# Editing a nanobody against a bacterial DUF4325 protein

The nanobody covered a patch of a bacterial DUF4325 domain-containing protein where two helices flank a strand. Leucines gave this surface a greasy middle, edged by lysines, asparagines and exposed backbone groups. All structures and outcomes here were computed, with each verdict on binding resting on a predicted complex rather than a measurement.

Target sequence: MIIQLNKFGTTLTSRQDGKEACNAYSSTLGSVADNEEIKIDFDGVVTFTPSWADEFITPILKIYGNRVKLMSTNNPSVNATLKLLAKIG

Starting nanobody: QVQLVESGGGLVQVGGSLRLSCVVSGSVDFILYMGWYRQAPGKRREMVADILLASIIDYAGSVKGRFTISRDNAKKTSYLQMNNVKPEDTGVYYCRLYDFNDYWGQGTQVTVSS

Predicted complex (target, then binder):
């Protein structure tokens, strides 16, 4: 399964919007097979913040674990956000 | 270039404890996932424990409550504390680092004996 974050917009910044996006996608996530990878695709995203990410990516990681693959991107906003999340213990 | 060096493997008695360490050397900007996998003879490599984005931990069901993964970000080191080990824990234990690329250590043998 590939989750294209640009379907939620190009400016992914508010915590509430991240939470609503996660809730809206929850039924689609429920159809993922037990051994199927879930890929997060950052293509087309312009702005990505820790608040939005924490409401969308964090819950998915808690449920699906390392089956979630964060795909690479050259976007500096996405990379800065992922670095912040990866450093927060 | 990134290298992963495991240590702490060896022989351990059933019910005993062992601590594995994995040190990351080289230039790594950040670590998205860091964890431990194992491979028993004739089986696929399987996840044992993985730390995702520094704080989310994913354990294999067979090791929950017995194994604990941790990491020291300052030392770029991951630890796997193996308690109450069982014969089925025998295998080669591999350290894994994910930073959009997968890096694997050479593996360290753990042998559980009665």
């Amino acid at each position: 399964m590939i989750i294209q974050l640009n379907k939620f917009g190009t400016t992914l910044t508010s915590r509430q919007d991240g939470k609503e996006a996660c809730n809206a996608y929850s039924s689609t996530l429920g159809s993922v097979a037990d051994n199927e990878e879930i890929k997060i695709d950052f293509d087309g995203v312009v702005t990505f913040t820790p608040s939005w990410a924490d409401e969308f990516i964090t819950p998915i990681l808690k449920i699906y674990g390392n089956r979630v693959k964060l795909m690479s991107t050259n976007n500096p906003s996405v990379n800065a956000t992922l670095k912040l999340l990866a450093k927060i213990g | 270039q990134v290298q992963l060096v495991e240590s702490g493997g060896g022989l351990v008695q059933v019910g005993g404890s062992l601590r594995l360490s994995c040190v990351v050397s080289g230039s790594v900007d950040f670590i998205l996932y860091m964890g431990w996998y194992r491979q028993a003879p004739g089986k696929r490599r399987e996840m044992v424990a993985d730390i995702l984005l520094a704080s989310i931990i994913d354990y294999a069901g067979s090791v929950k409550g017995r194994f604990t993964i941790s990491r020291d970000n300052a030392k770029k080191t991951s630890y796997l504390q193996m308690n109450n080990v069982k014969p089925e824990d025998t295998g080669v234990y591999y350290c894994r680092l994910y930073d959009f690329n997968d890096y694997w250590g050479q593996g360290t043998q753990v042998t559980v004996s009665s």

Numbering runs sequentially along each chain, without an antibody numbering scheme. Edited residues always belong to the binder. Each mutant was made from the running best and compared with it, beginning with the starting design.

## The target's Asn66 loop and neighbouring strand

The first mutant changed Leu52 to Phe in CDR2 and Tyr98 to Phe in CDR3. Leu52 had rested on target Leu61, Gly65 and Asn66, while Tyr98 lay against target Lys69 and hydrogen-bonded to the Leu70 backbone. The pair was predicted to be severely damaging. No reliable pose emerged, so added bulk and a missing hydroxyl were only possible explanations.

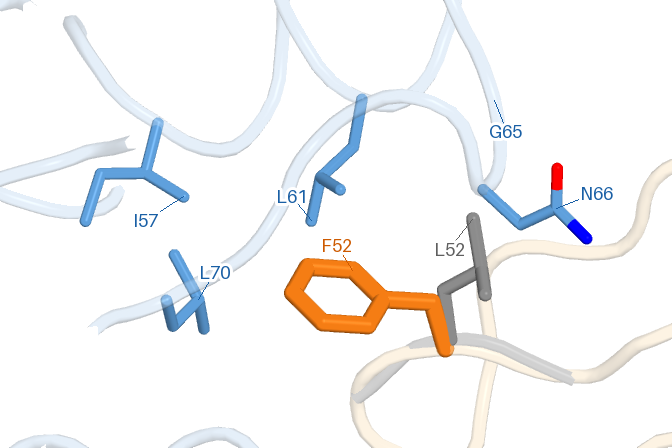
Leu52 to Phe, laid onto the earlier pose near target Leu61, Gly65 and Asn66, with the old side chain gray, the new one orange and target residues blue. In every panel, a dashed line is a polar contact in that particular model; the discussion ignores those that don't recur across predictions.

Tyr98 to Phe was then paired with Asp50 to Glu, at a CDR2 position hydrogen-bonded to target Asn66. This too was predicted to be very damaging. Glu50 kept that bond and Phe98 still met target Lys69, but binder residues 98 and 33 both lost their bonds to the strand's backbone. Those polar anchors may have mattered.

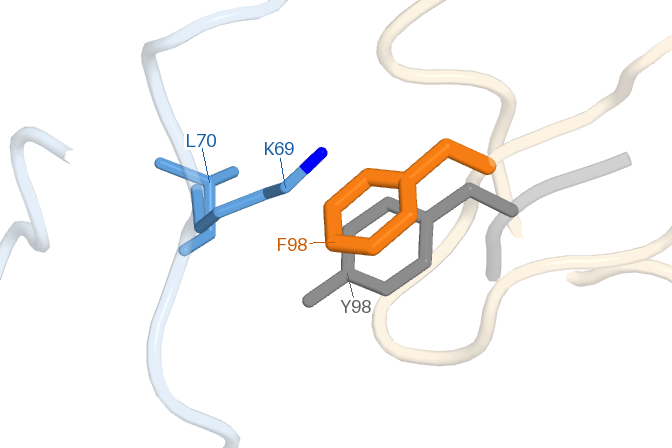
Tyr98 to Phe beside target Lys69 and Leu70.

Another mutant combined Phe30 to Gln in CDR1, Ser55 to Ala in CDR2 and Tyr98 to Ser. Phe30 had touched target Lys83, Ser55 target Gly89, and Tyr98 the strand. The prediction was heavily damaging, with no dependable placement of the binder. Removing two aromatic rings plausibly cost too much contact surface.

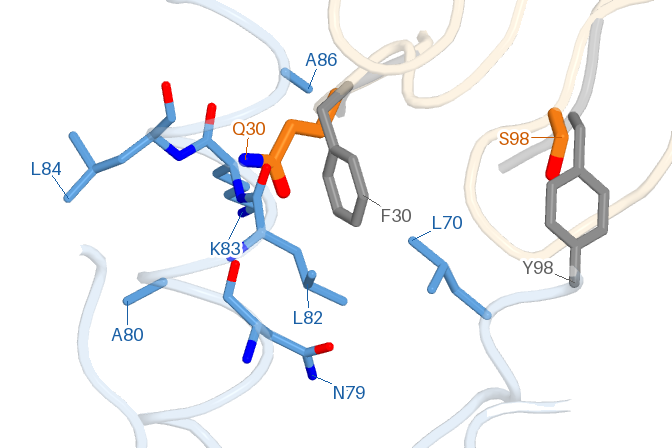
Phe30 to Gln and Tyr98 to Ser, laid onto the earlier pose near target Leu70, Leu82 and Lys83.

## The rim from target Lys62 to Asn79

Asp58 to Lys in CDR2 came with Phe100 to Tyr in CDR3. Asp58 had touched target Gly65 and bonded to the Asn66 backbone, and Phe100 had covered target Leu70, Met71, Ser72 and Leu82. Together the edits were predicted to be advantageous, and both entered the running best. Lys58 bonded to the backbone of target Lys62, while Tyr100 kept the ring's contacts and added a hydrogen bond to target Asn79. A hydroxyl seemed to suit this polar rim, though either edit could have supplied the gain.

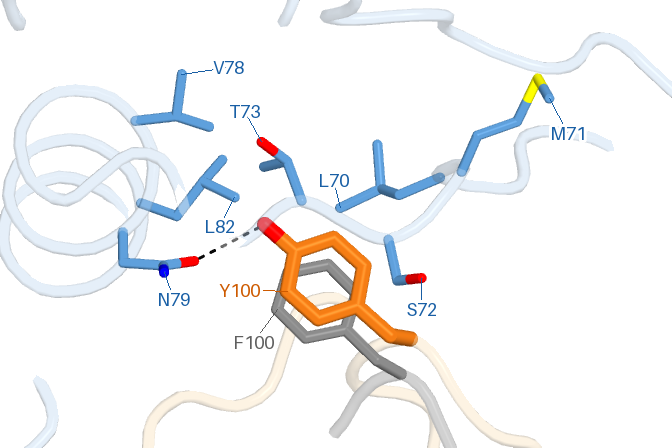
Phe100 to Tyr among target Leu70, Met71, Ser72, Asn79 and Leu82.

Next came Tyr33 to Phe in CDR1, Leu53 to Asn in CDR2 and Tyr100 to Ser. Tyr33 had bonded to target Lys69 and the backbone of Asn66 and Val68, Leu53 had touched target Thr58, Leu61 and Leu85, and Tyr100 had reached target Asn79. The set was predicted to be severely damaging and gave no trustworthy pose. Polar and greasy contacts were probably sacrificed together.

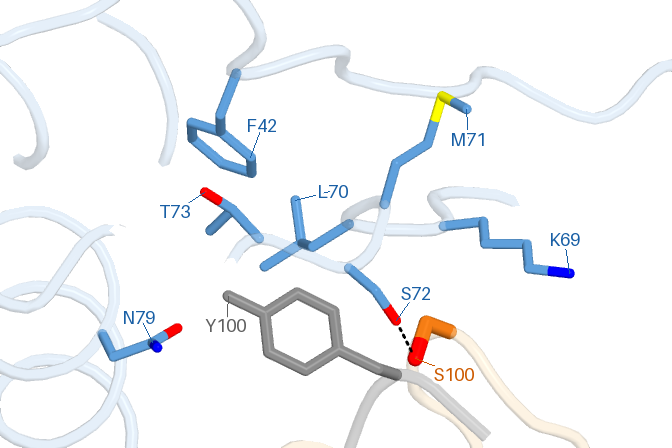
Tyr100 to Ser near target Leu70, Met71, Ser72 and Asn79.

Asp50 to Ser and Ile56 to Trp altered CDR2 residues that met target Asn66 and Lys62, respectively. A strongly damaging result was predicted. Ser50 held no lasting contact, Trp56 reached only the same lysine, and binder Tyr33 lost its bond to target Val68. The larger ring apparently offered nothing to offset these losses.

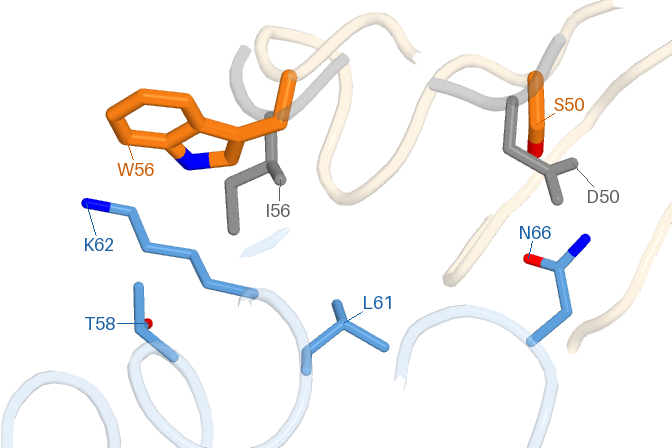
Ile56 to Trp and Asp50 to Ser near target Leu61, Lys62 and Asn66.

## The hydrophobic middle around target Leu61 and Leu70

Leu32 to Phe in CDR1 was combined with Asp99 to Asn in CDR3. Leu32 had contacted target Leu61 and Leu70, whereas Asp99 only grazed the latter. This mutant was predicted to be advantageous and became the running best, carrying both edits forward. Phe32 extended to target Ile57 and Val68 as well, and Asn99 made no stable contact. Fuller filling of the greasy middle was the likelier cause, although removing a charge might have helped.

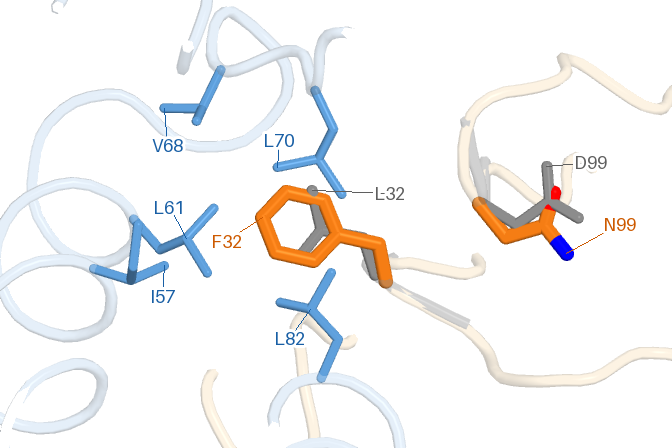
Leu32 to Phe and Asp99 to Asn, with target Ile57, Leu61, Val68 and Leu70.

The following mutant carried Phe32 to Tyr, Leu53 to Thr and Tyr98 to Arg. Phe32 had occupied the middle, Leu53 had met target Leu61 and Leu85, and Tyr98 had held the strand. These edits were predicted to be highly damaging. All three new residues bonded to target backbone, and Arg98 formed a salt bridge with target Glu37. However, hydrophobic contact shrank and Arg98 sat near the like charge of target Lys69, which perhaps outweighed the new bonds.

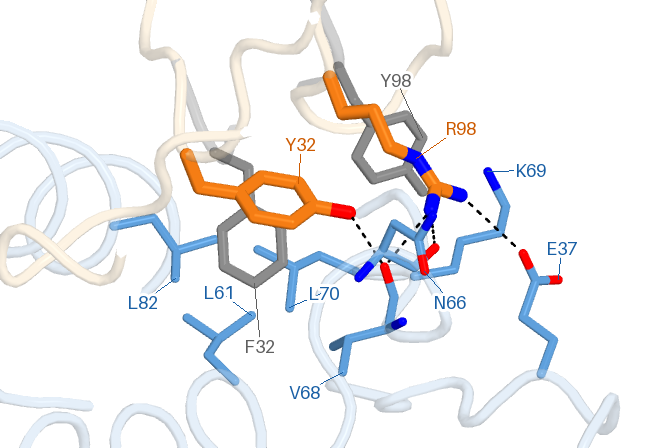
Phe32 to Tyr and Tyr98 to Arg, with target Glu37, Leu61, Val68 and Lys69.

Phe30 to Met and Tyr33 to Phe both fell in CDR1. Phe30 had spanned target Leu70, Leu82 and Lys83, and Tyr33 had bonded to the backbone of target Asn66 and Val68. The outcome was predicted to be very damaging. Met30 retained only the lysine, Phe33 moved onto target Leu61 and Leu70, and binder Phe32 shifted toward target Leu82. Without its hydroxyl, ring 33 may have displaced its neighbour.

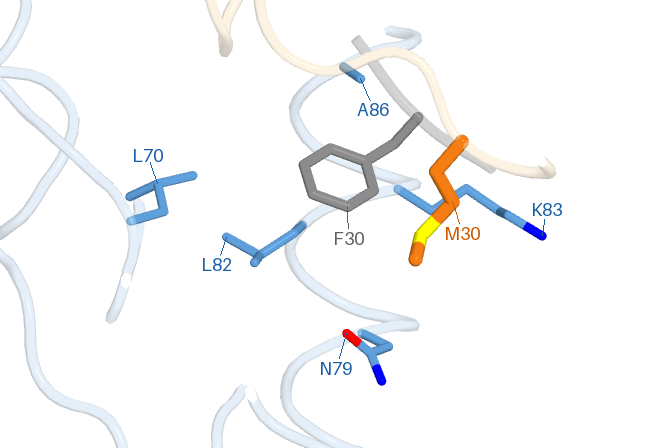
Phe30 to Met near target Leu70, Leu82 and Lys83.

Asp50 to Gly removed the side chain bonded to target Asn66, while Leu52 to Phe enlarged one resting on target Leu61 and Gly65. The combination was predicted to be severely damaging. Gly50 made no steady contact, Phe52 reached target Asn66, and binder Phe32 lost target Ile57 and Val68. Reshaping CDR2 seemed to disturb the packing of CDR1.

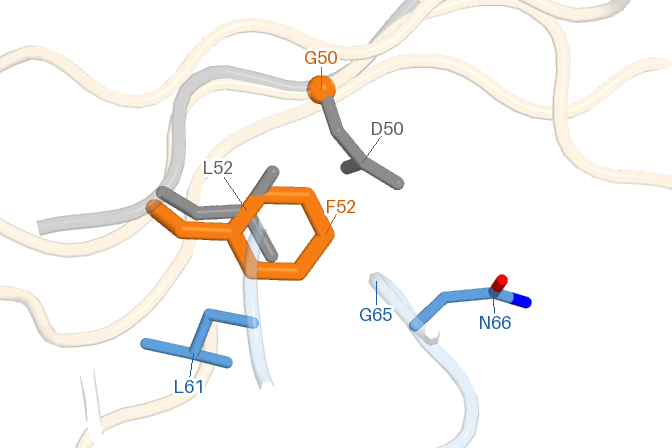
Leu52 to Phe and Asp50 to Gly beside target Leu61, Gly65 and Asn66.

Phe32 to Leu undid an earlier edit in the greasy middle, alongside Ala54 to Thr at a CDR2 position touching target Lys87. This was predicted to be damaging. Thr54 bonded to target Thr58 and the Leu85 backbone, but Leu32 met only target Leu70 and Leu82, and binder Phe30 lost both of those. The new bonds apparently could not replace that packing.

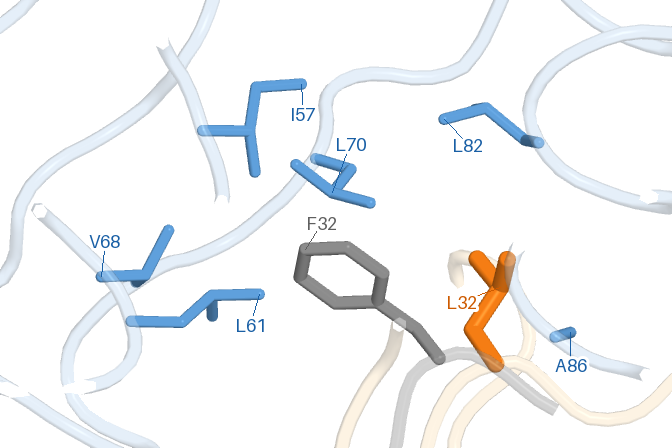
Phe32 to Leu among target Ile57, Leu61, Val68, Leu70 and Leu82.

Phe32 to Leu returned with Ala54 to Gly and Arg96 to Lys, the latter at a CDR3 position near target Lys69. Again the edits were predicted to be damaging. Leu32 kept only target Leu70, Gly54 merely brushed the helix, and Lys96 preserved the like-charge pairing. Two setbacks sharing Leu32 suggested that the ring mattered, without isolating it.

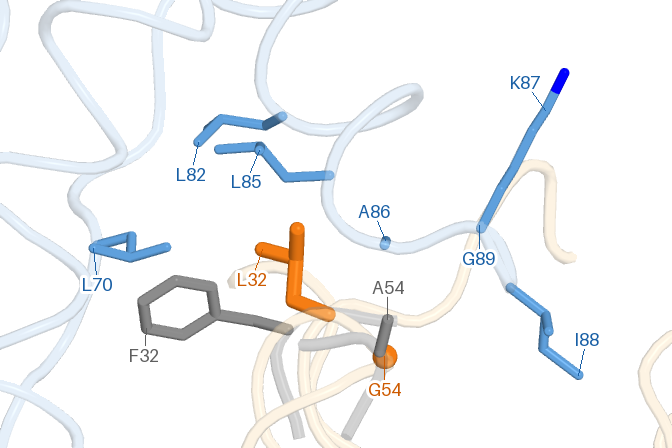
Phe32 to Leu and Ala54 to Gly, with target Leu70, Leu85, Ala86 and Lys87.

Phe32 to Ser, Arg96 to Lys and Tyr98 to Glu changed the central ring and two residues beside target Lys69. The trio was predicted to be heavily damaging, and no credible pose remained. Glutamate might have complemented the lysine, but losing both rings probably dominated.

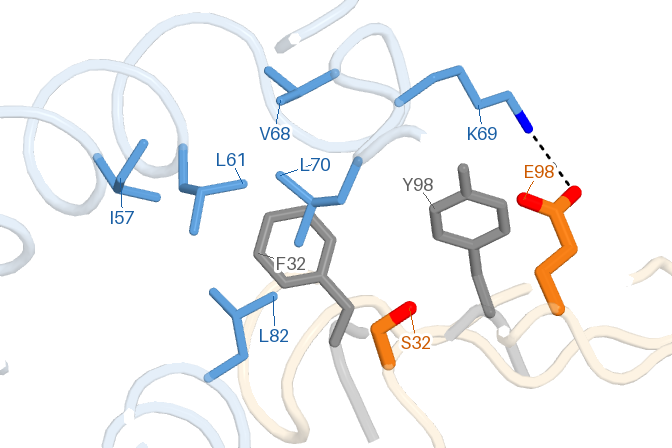
Phe32 to Ser and Tyr98 to Glu near target Leu61, Val68, Lys69 and Leu70.

## The interface margins and CDR3

Val28 to Ile, Ile31 to Val and Met34 to Ile were conservative CDR1 edits. Only Ile31 had touched the target, lightly, at Ala86. They were predicted to be advantageous, and all three joined the running best. Their own contacts were unchanged and did not explain the gain. Elsewhere, binder Arg71 and Tyr98 gained bonds to the backbone of target Ala86 and Asn66, respectively, while binder Tyr33 and Asp50 lost theirs to Asn66. The loop may have settled differently.

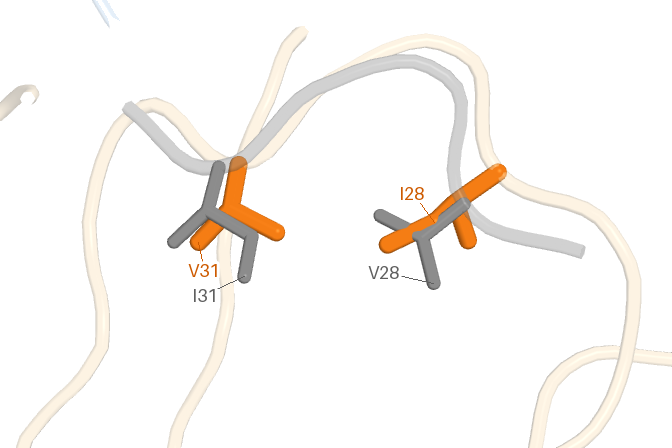
Ile31 to Val and Val28 to Ile, with no target residue close enough to draw.

Tyr98 to Arg was then joined by Tyr100 to Asn. Tyr98 had bonded to the backbone of target Asn66 and Val68, and Tyr100 had covered target Leu70 through Thr73 and Leu82 while bonding to Asn79. The prediction was strongly damaging. Arg98 again paired with target Glu37, but Asn100 touched only target Ser72. A salt bridge seemed poor compensation for two rings.

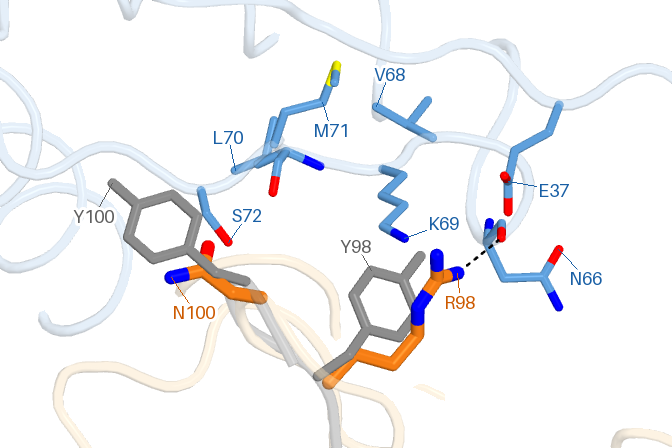
Tyr100 to Asn and Tyr98 to Arg, with target Glu37, Asn66, Lys69 and Ser72.

Asp29 to Gly in CDR1 and Asp50 to Glu changed residues that only skimmed target Lys83 and Asn66, respectively. This mutant was predicted to be severely damaging and lacked a reliable pose. Such faint contacts could not account for that, though loop shape might have been involved.

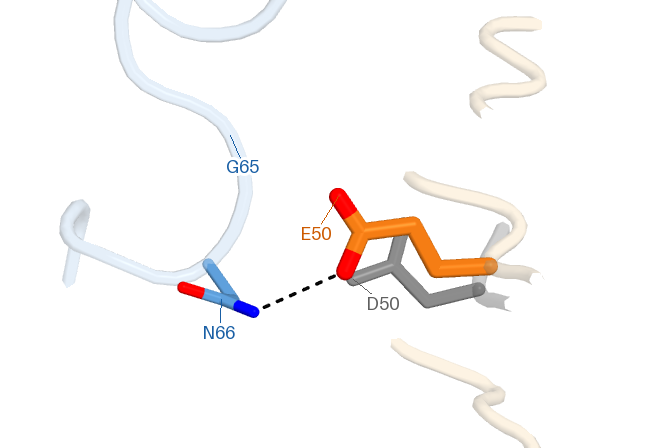
Asp50 to Glu near target Gly65 and Asn66.

Asn99 to Tyr and Tyr100 to Leu moved the aromatic ring one position along CDR3. Asn99 had scarcely met target Leu70, whereas Tyr100 had made broad contact there and bonded to target Asn79. The exchange was predicted to be very damaging. The binder shifted, with Tyr99 landing on target Ala86 and Leu100 only grazing target Leu70 and Leu82. The ring's exact position seemed to matter.

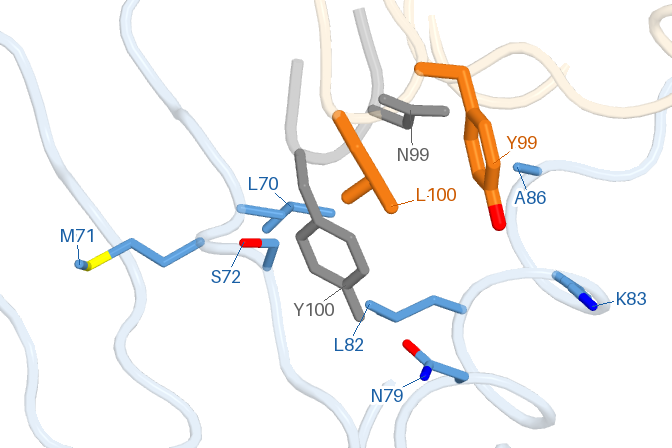
Tyr100 to Leu and Asn99 to Tyr, with target Leu70, Asn79, Leu82 and Ala86.

## What the surface favored

The overall best carried Val28 to Ile, Ile31 to Val, Leu32 to Phe, Met34 to Ile, Asp58 to Lys, Asp99 to Asn and Phe100 to Tyr. Its modelled interface was confident, and its predicted binding was far better than the starting design's.

Final nanobody: QVQLVESGGGLVQVGGSLRLSCVVSGSIDFVFYIGWYRQAPGKRREMVADILLASIIKYAGSVKGRFTISRDNAKKTSYLQMNNVKPEDTGVYYCRLYNYNDYWGQGTQVTVSS

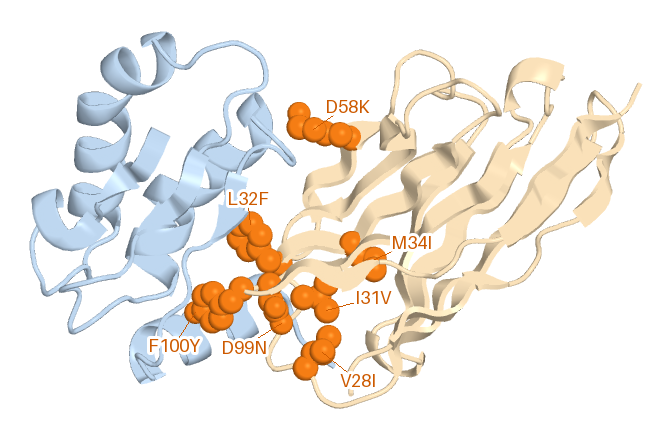
The whole final complex, with the target pale blue, the binder pale orange and side chains differing from the start as orange spheres.

Because edits always came in groups, the preferences at individual positions remained inferences. The predictions favored phenylalanines at binder positions 30 and 32 and leucines at 52 and 53, together covering target Leu61, Val68, Leu70, Leu82 and Leu85. Around that middle they favored tyrosines, with Tyr33 against target Asn66, Tyr98 bonding to backbone beside target Lys69, and Tyr100 reaching target Asn79. Binder Lys58 and the framework residues Tyr37 and Arg71 supplied further hydrogen bonds.

The predictions disfavored shrinking the central rings, removing the hydroxyls at binder positions 33 and 98, enlarging Leu52 or Ile56, and trading hydrophobic coverage for polar bonds or a salt bridge. Binder Asp50 also appeared worth keeping despite its faint final contact, since every mutant that replaced it was predicted to be severely damaging.